# Substitutions in a minibinder against a Solanoideae receptor-like protein

A binder for this site has to cover a broad face of strands and loops where aromatic rings and aliphatic side chains lie among acids and bases. The chemical problem is to bury nonpolar surface without leaving polar groups short of partners. The target is a plant-type serine-threonine protein kinase from Solanoideae, possibly just one domain of it, and the binder is a helical protein of 79 residues.

Target sequence: MLRYLEVGNNPLSGVLPNSIGNLSSTIEKLYIGDAHINGLIPKKAIFNISSLEVINFSFNNLSGRIPTTTGLHLPNLKELYLGDNQLEGEIPLFITNASKLQTLALNDNSLKGNIPNNLGNLRELQILLLHSNQLTNEPREHELKFFNSLANCRMLRYLEVSNNPLTGILPNSIGNLSSTIEKLYIGEAHINGLIPKSIGNMSDLTSLSLHGNNLVGSIPSEIGKLKLQVHIPEAICHLSNLVQLFLDGNKLSGLIPECLGNLSMLKHLYLDSNKFSSKFPLSIWKMSGILYLSVSQNSIEGEVPSDIGGLKAIVELYLSSNHFSGMIPSTSGELQNLQSLDLSNNSFLAEFHYPLPT

Starting binder: DFAIEYFMNAYKKQAEKYKEKYKDEFYILSDEELKELAEELQKNYGDYEKLEKIRQKYPPGNRHLLRRLHYRLFIFQPR

A model of the two together, with the target as the first chain:
Amino acid sequence: MLRYLEVGNNPLSGVLPNSIGNLSSTIEKLYIGDAHINGLIPKKAIFNISSLEVINFSFNNLSGRIPTTTGLHLPNLKELYLGDNQLEGEIPLFITNASKLQTLALNDNSLKGNIPNNLGNLRELQILLLHSNQLTNEPREHELKFFNSLANCRMLRYLEVSNNPLTGILPNSIGNLSSTIEKLYIGEAHINGLIPKSIGNMSDLTSLSLHGNNLVGSIPSEIGKLKLQVHIPEAICHLSNLVQLFLDGNKLSGLIPECLGNLSMLKHLYLDSNKFSSKFPLSIWKMSGILYLSVSQNSIEGEVPSDIGGLKAIVELYLSSNHFSGMIPSTSGELQNLQSLDLSNNSFLAEFHYPLPT
Amino acid sequence: DFAIEYFMNAYKKQAEKYKEKYKDEFYILSDEELKELAEELQKNYGDYEKLEKIRQKYPPGNRHLLRRLHYRLFIFQPR
Repeated sequence: MLRYLEVGNNPLSGVLPNSIGNLSSTIEKLYIGDAHINGLIPKKAIFNISSLEVINFSFNNLSGRIPTTTGLHLPNLKELYLGDNQLEGEIPLFITNASKLQTLALNDNSLKGNIPNNLGNLRELQILLLHSNQLTNEPREHELKFFNSLANCRMLRYLEVSNNPLTGILPNSIGNLSSTIEKLYIGEAHINGLIPKSIGNMSDLTSLSLHGNNLVGSIPSEIGKLKLQVHIPEAICHLSNLVQLFLDGNKLSGLIPECLGNLSMLKHLYLDSNKFSSKFPLSIWKMSGILYLSVSQNSIEGEVPSDIGGLKAIVELYLSSNHFSGMIPSTSGELQNLQSLDLSNNSFLAEFHYPLPT
Repeated sequence: DFAIEYFMNAYKKQAEKYKEKYKDEFYILSDEELKELAEELQKNYGDYEKLEKIRQKYPPGNRHLLRRLHYRLFIFQPR
């Protein structure tokens, strides 16, 4: 009895035949990834084989739509990989009928329409990859309400929805995402508004990326009162397991929180290309475990303190295009692991002989 | 391995853009070189010193791209 078919990573070329649906009713795993396959997914072929646990068609040239009935007849399906193709149209609503799904990868296609609001029905879902498509928000909705549904996915560890024209705001309910969530990527998604304080509730996060959006530090009043109150919310410092924080390329303003220096696991901190101002936190200059720090292209002012010698592990440090002033401390010469340093386009005193890294 | 291919395809899609931006500070890897690098990084999951040692063999452009794609290699690993 045939249970496993692996033909991926071969130059097979050609189309999926309609006869692929005649595969044995005992087949559990079908791997046809990176096989130079083109053409359409046959409408009734593979997605009616009820024994299937894994379907991998990723890294091909598949075109057309994912069949709308996908999910209806897949009671055993645990993993579906359709990423890195030329698939178009909408995510099938019946996908949640495949209730054993643990991994759904639809990334890097031309999918459009909304992220379904019923994905919370996938109670075993651990990995959701929807990035690099043309997915949007509901018309006339400001909040990204699919997060409300995803809060029901209590095993969710990886959520990647970056590089889609979602165009909306992060709801306060985003903090209700599973306590097991480890990696959250919502970059280049046309996100507006604030970073919700509830983001600090996701205490297992090791990597958070909100890069390349329109995030701001204030909430406009409807009655014309504008009050700039929020920059990076201090609740983000509750993410004590955080290793990577990507907030670059937004409109965040005001102060960078001193409490970020308390994130002892943090190795990658990108705050560049924002509107941060005032002095850089003294606590961050002392982060002995940080490897990569960028605050370039902001309005940060003040001097670089001698405490910079406390960045013992720093490999790359980018401070360019700010209002830093004064002299560069001699303790910067103690940074033994430093490979790239960019201090360009600031107000440092000109008699230094420091090379400007690129 | 899905994680390896997921990483490699993203790297290759961005390699030309990174070469244009970083010029001599970005080294275009062959498919074989990239696969070996991805496998080396993946087998050192959880050992940040070793991972950084491996990445630091490359110019700043490559290191930047590798850092952005870090999570792809470890998508099936807990934490």

All structures and changes in binding described here are predictions, not measurements. Each variant is compared with the parent, the best design up to that point.

## 1. I75V

Binder Ile75, in the loop after helix 4, rests against the target's Ile127, Leu129 and Tyr158. With valine here, predicted binding is reduced. Val75 still meets Ile127 and Tyr158 but no longer reaches Leu129, so one carbon fewer probably leaves this hydrophobic patch underfilled.

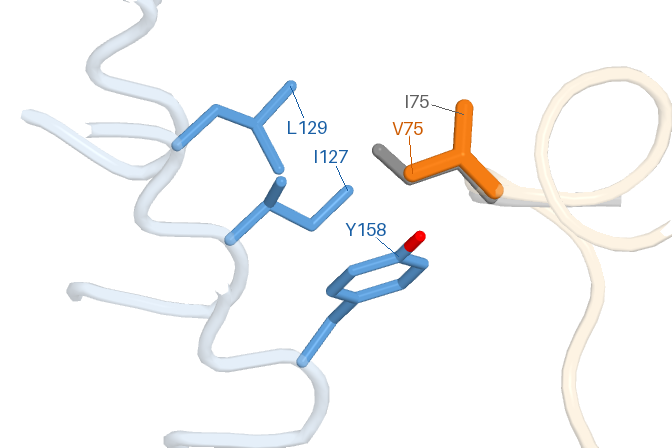
I75V beside target Ile127, Leu129 and Tyr158, with the old side chain gray, the new one orange and target residues blue. The close-ups each come from a single predicted structure, whose polar contacts are dashed; the discussion ignores those that don't recur across predictions.

## 2. F2Y, E5R, R68K, H70R

In helix 1, binder Phe2 lies against target Phe59, Tyr81 and Leu129. Binder Glu5 touches Phe59, hydrogen-bonds to the target's Asn9 and sits near the like charge of its Asp34. In helix 4, Arg68 and His70 only graze target His211 and Gln244, respectively.

Predicted binding is essentially unchanged, and the parent stays. Arg5 forms a salt bridge with Asp34, while Tyr2 loses Leu129 and the helix 4 pair makes little contact. Gains and losses may cancel.

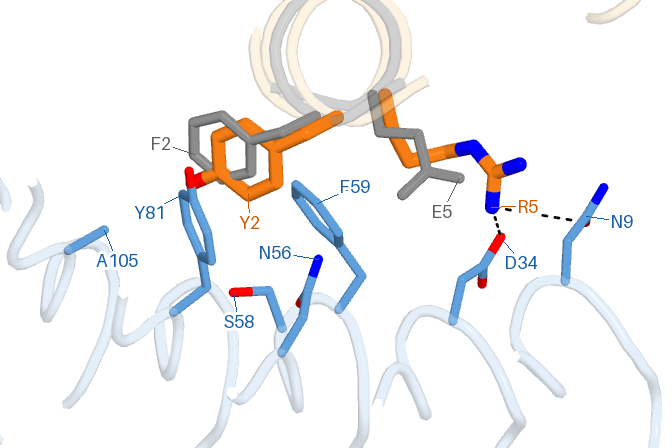
F2Y and E5R near target Asn9, Asp34, Phe59 and Tyr81.

## 3. Q77W

Binder Gln77, in the terminal loop, hydrogen-bonds through its backbone to target Arg157. The tryptophan variant is less likely to bind, by the model. The backbone bond survives and the indole finds no partner. Binder Glu5 loses its distant hydrogen bond to target Asn9, but the contacts offer no clear explanation.

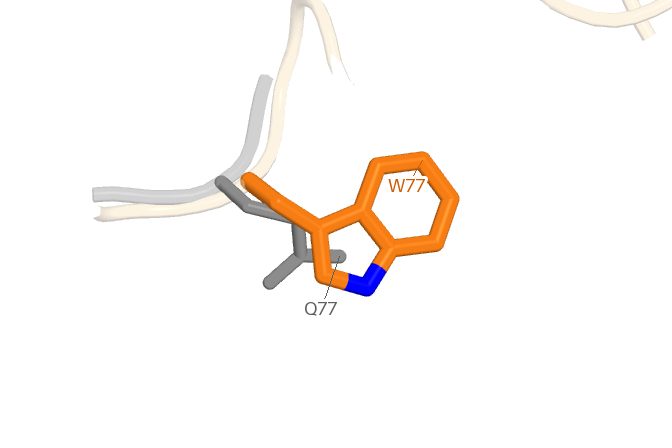
Q77W, with no target residue close enough to be drawn.

## 4. Y6F

Binder Tyr6, in helix 1, leans on target Leu129 and His131 and hydrogen-bonds to the histidine. Removing its hydroxyl is computed to be strongly unfavorable. The binder can no longer be placed reliably, so its new contacts are unknown. Since only the hydroxyl differs, its hydrogen bonding is probably an important anchor.

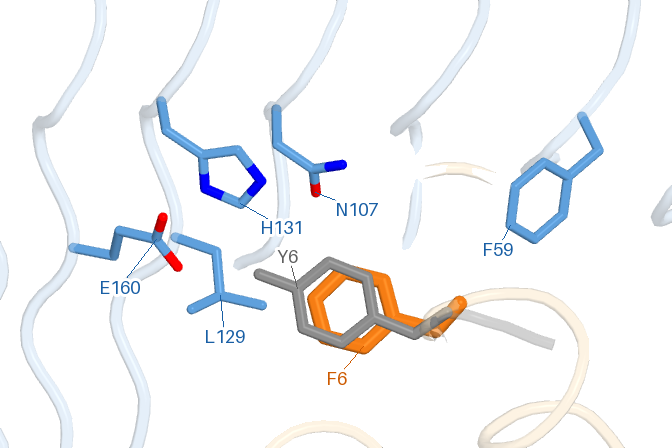
Y6F among target Phe59, Asn107, Leu129, His131 and Glu160.

## 5. F76R

In the terminal loop, binder Phe76 sits against target Tyr81 and Ile127. Arginine at this position lowers predicted binding. Arg76 makes no lasting contact, and new interactions elsewhere do not compensate. A flexible, charged side chain seems a poor replacement for a ring on this largely nonpolar surface.

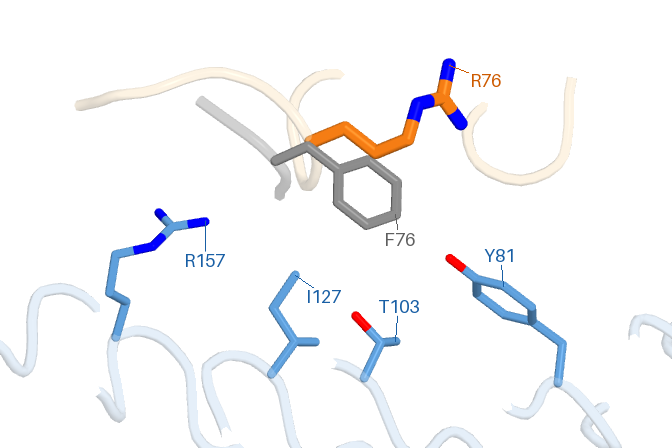
F76R near target Tyr81, Thr103, Ile127 and Arg157.

## 6. Y71E

Binder Tyr71, in helix 4, contacts target Tyr158 and Tyr185 and hydrogen-bonds to Glu160. With glutamate, predicted binding stays about level, and the parent is kept. Glu71 gives up those contacts for a salt bridge with target Lys183, apparently an even trade.

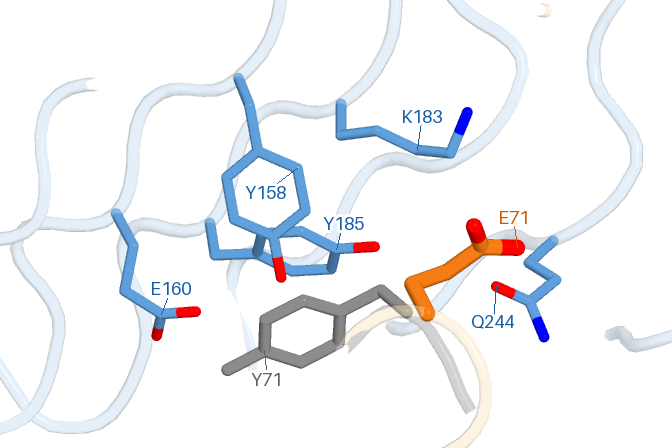
Y71E among target Tyr158, Glu160, Lys183 and Tyr185.

## 7. Y48V, E52W, R68M, R79H

In helix 3, binder Tyr48 rests on target Lys267, while Glu52 touches target Leu291 and Tyr292 and hydrogen-bonds to the latter. Binder Arg68 brushes target His211, and the terminal Arg79 has a backbone hydrogen bond to target Glu182 and a salt bridge with Asp204.

This variant is far less likely to bind, by the model, and has no dependable placement. Shrinking one helix 3 side chain while enlarging its neighbor may spoil the fit, but no single substitution can be blamed.

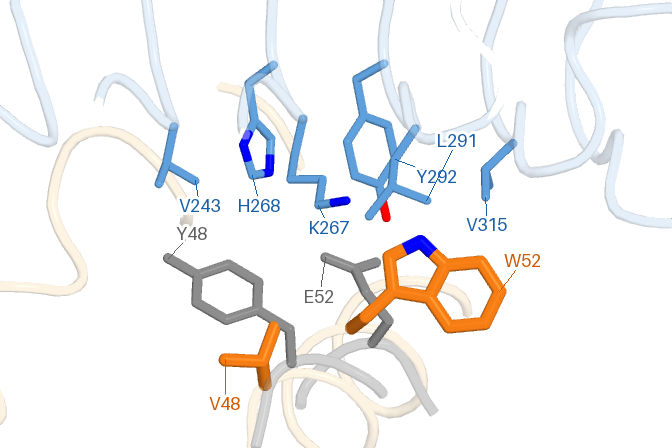
E52W and Y48V near target Val243, Lys267, Leu291 and Tyr292.

## 8. F2T, E5R, Q56S, F76Y

Binder Phe2 and Phe76 both touch target Tyr81, and Glu5 lies near target Asp34. Binder Gln56, in helix 3, hydrogen-bonds to target Gln339.

Predicted binding is greatly reduced, and the complex becomes too uncertain to read. E5R was tolerated in variant 2, so suspicion falls more on the lost ring at position 2, the shorter reach at 56 or the added hydroxyl at 76.

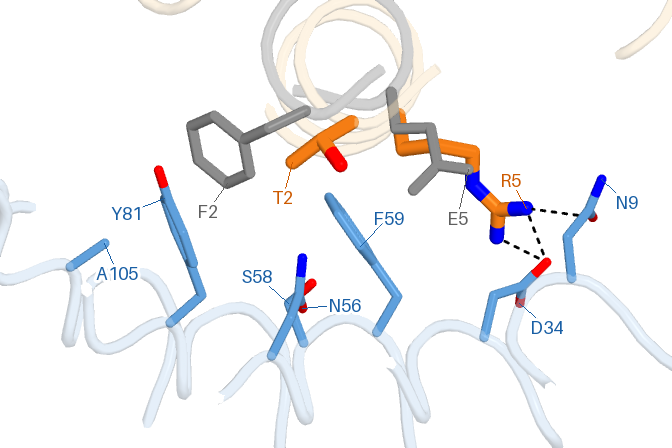
E5R and F2T near target Asn9, Asp34, Phe59 and Tyr81.

## 9. K13N, R67Q, I75Y, F76W

Binder Lys13, in helix 1, forms salt bridges with target Asp84 and Asp108. Binder Arg67, in helix 4, pairs with target Glu316, hydrogen-bonds to Tyr270 and lies along His268 and Tyr292. Binder Ile75 and Phe76 cover the patch around target Ile127.

The combination is computed to be unfavorable. Tyr75 and Trp76 keep the hydrophobic contacts and add hydrogen bonds to target Glu160 and Tyr81, respectively. Gln67 retains its aromatic neighbors, but neither it nor Asn13 can form salt bridges. Those losses may outweigh the gains, though the larger rings could also carry a cost.

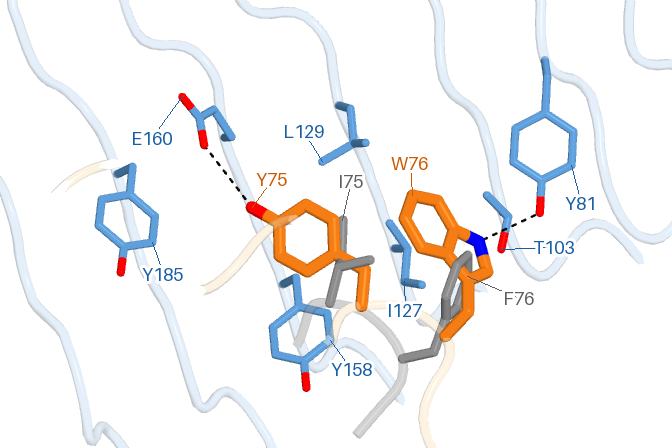
I75Y and F76W near target Tyr81, Ile127, Leu129, Tyr158 and Glu160.

## 10. P78K

Binder Pro78, in the terminal loop, makes only glancing contact with target Arg157 and Glu182. Lysine leaves predicted binding about the same, so it is not retained. Lys78 lies against Arg157 without pairing with Glu182, which suggests that the added charge has little to do.

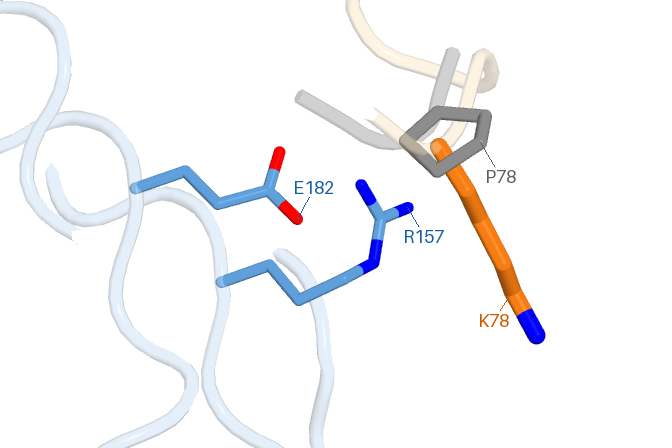
P78K beside target Arg157 and Glu182.

## 11. K13R, E25D, E52D, R72P

Binder Lys13 bridges target Asp84 and Asp108, and binder Glu52 hydrogen-bonds to target Tyr292. Glu25 lies in a binder loop with no stable target contact, while Arg72, in helix 4, skims target His131.

Predicted binding falls sharply, with no trustworthy binding geometry. Three substitutions preserve charge, whereas proline removes a backbone NH and tends to disrupt helices. R72P is thus a plausible cause, although it is not tested alone.

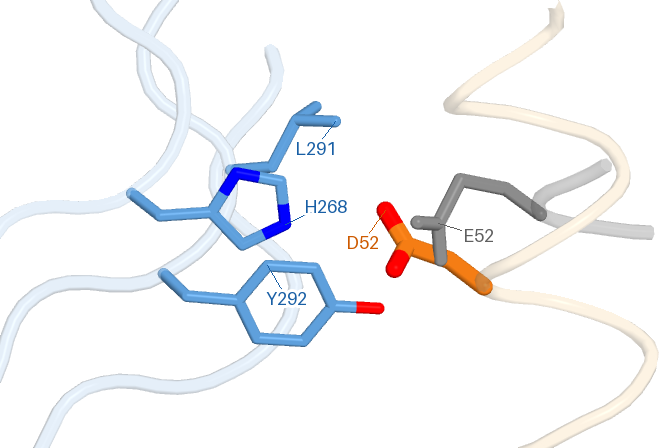
E52D near target His268, Leu291 and Tyr292.

## 12. Y71E, R72K, I75L, F76L

Binder Tyr71 and Ile75 share target Tyr158, binder Phe76 meets target Tyr81 and Ile127, and binder Arg72 is marginal to the interface. Together the substitutions are computed to be highly unfavorable, and the model settles on no reliable complex. Y71E alone was neutral, but losing its ring may matter more when the neighboring hydrophobic side chains also change shape.

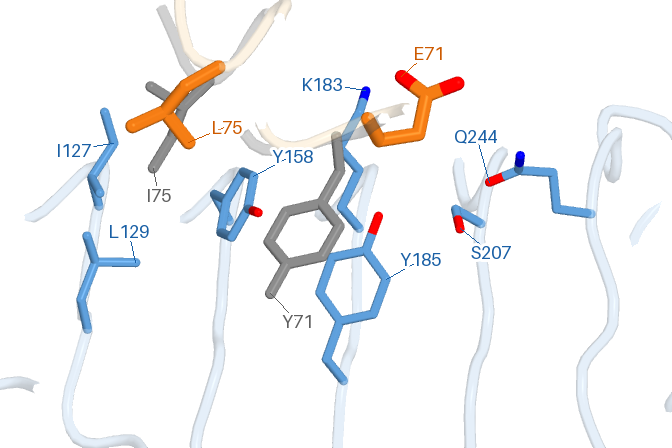
Y71E and I75L near target Ile127, Leu129, Tyr158, Lys183 and Tyr185.

## 13. E5K, N9H, Y71H, F74E

Binder Glu5 sits near target Asp34, and binder Asn9 touches target Phe59. In helix 4, Tyr71 contacts target Tyr158, Glu160 and Tyr185, while Phe74 has no persistent partner.

Predicted binding is improved, and this variant becomes the parent. Lys5 forms a salt bridge with Asp34, and His9 stays against Phe59. His71 keeps the tyrosine's partners and also touches target Lys183, which now pairs with binder Glu74. Satisfying Lys183 while keeping a ring at 71 may help, since variant 6 had to trade one for the other. Credit belongs to the set, and a similar bridge to Asp34 gave no net gain in variant 2.

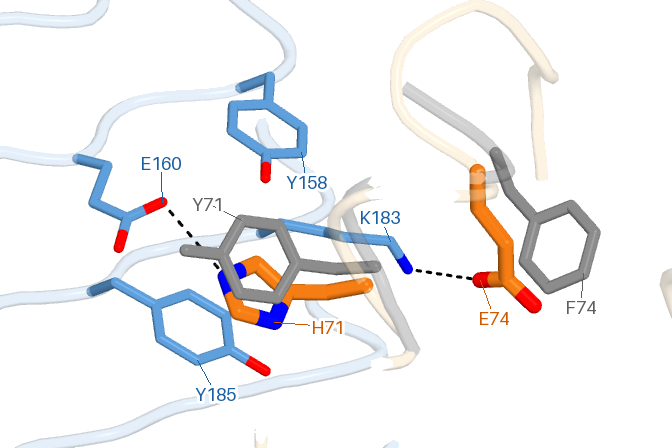
Y71H and F74E among target Tyr158, Glu160, Lys183 and Tyr185.

## 14. I75V

In the new parent, binder Ile75 still spans target Ile127, Leu129 and Tyr158. The valine variant is less likely to bind, by the model. As in variant 1, Val75 falls short of Leu129, and here binder Phe2 loses that contact too. The same result in two backgrounds supports a need for isoleucine's reach.

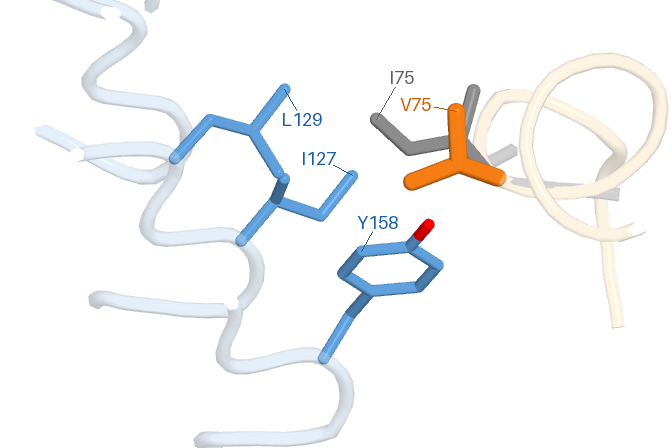
I75V beside target Ile127, Leu129 and Tyr158.

## 15. H64D

Binder His64, in helix 4, only lightly contacts target Tyr270 and Tyr292. Aspartate is computed to be favorable and is carried forward. Asp64 hydrogen-bonds to Tyr270, and binder Arg67 also bonds to that tyrosine. A short carboxylate is a good acceptor for a phenolic hydroxyl, and it may help position the arginine on the next helical turn.

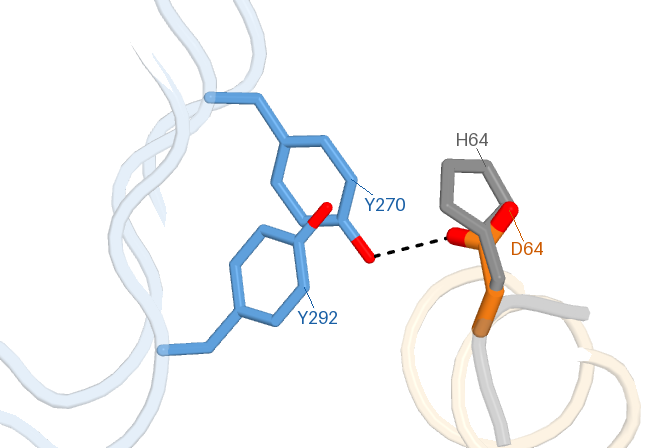
H64D beside target Tyr270 and Tyr292.

## The final design and what the target favors

The best design is variant 15, which carries E5K, N9H, H64D, Y71H and F74E. Its predicted binding is greatly improved over the start, and its interface is modelled with confidence.

Final binder: DFAIKYFMHAYKKQAEKYKEKYKDEFYILSDEELKELAEELQKNYGDYEKLEKIRQKYPPGNRDLLRRLHHRLEIFQPR

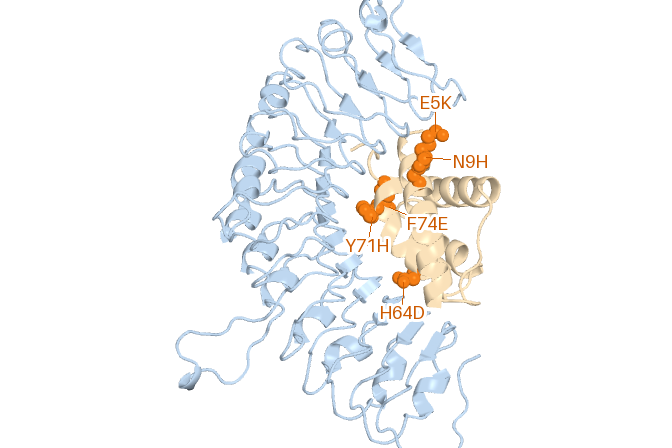
The whole final complex, with the target pale blue, the binder pale orange and side chains that differ from the start as orange spheres.

The predictions favor a hydrophobic cluster of binder Phe2, Tyr6, Ile75 and Phe76 over target Phe59, Tyr81, Ile127, Leu129 and Tyr158. Single substitutions argue for a hydroxyl-bearing ring at 6, isoleucine's reach at 75, a nonpolar side chain at 76 and a short hydrogen-bond acceptor at 64, facing target Tyr270.

Around this cluster, the modelled interface matches charges, though these pairs are not tested singly. Binder Lys5 meets target Asp34, Lys13 meets Asp84 and Asp108, Arg63 and Arg67 meet Glu316, and Glu74 meets Lys183. In the final model, binder Arg68 and Arg72 also pair with target Asp248 and Glu160, respectively, while binder His71 hydrogen-bonds to target Tyr158, Glu160 and Tyr185.

The predictions disfavor removing the hydroxyl at binder position 6, shortening 75, and placing arginine at 76 or tryptophan at 77. With less certainty, they also warn against neutralizing 13 and 67, putting proline in helix 4, or reshaping several contacting side chains in one patch at once.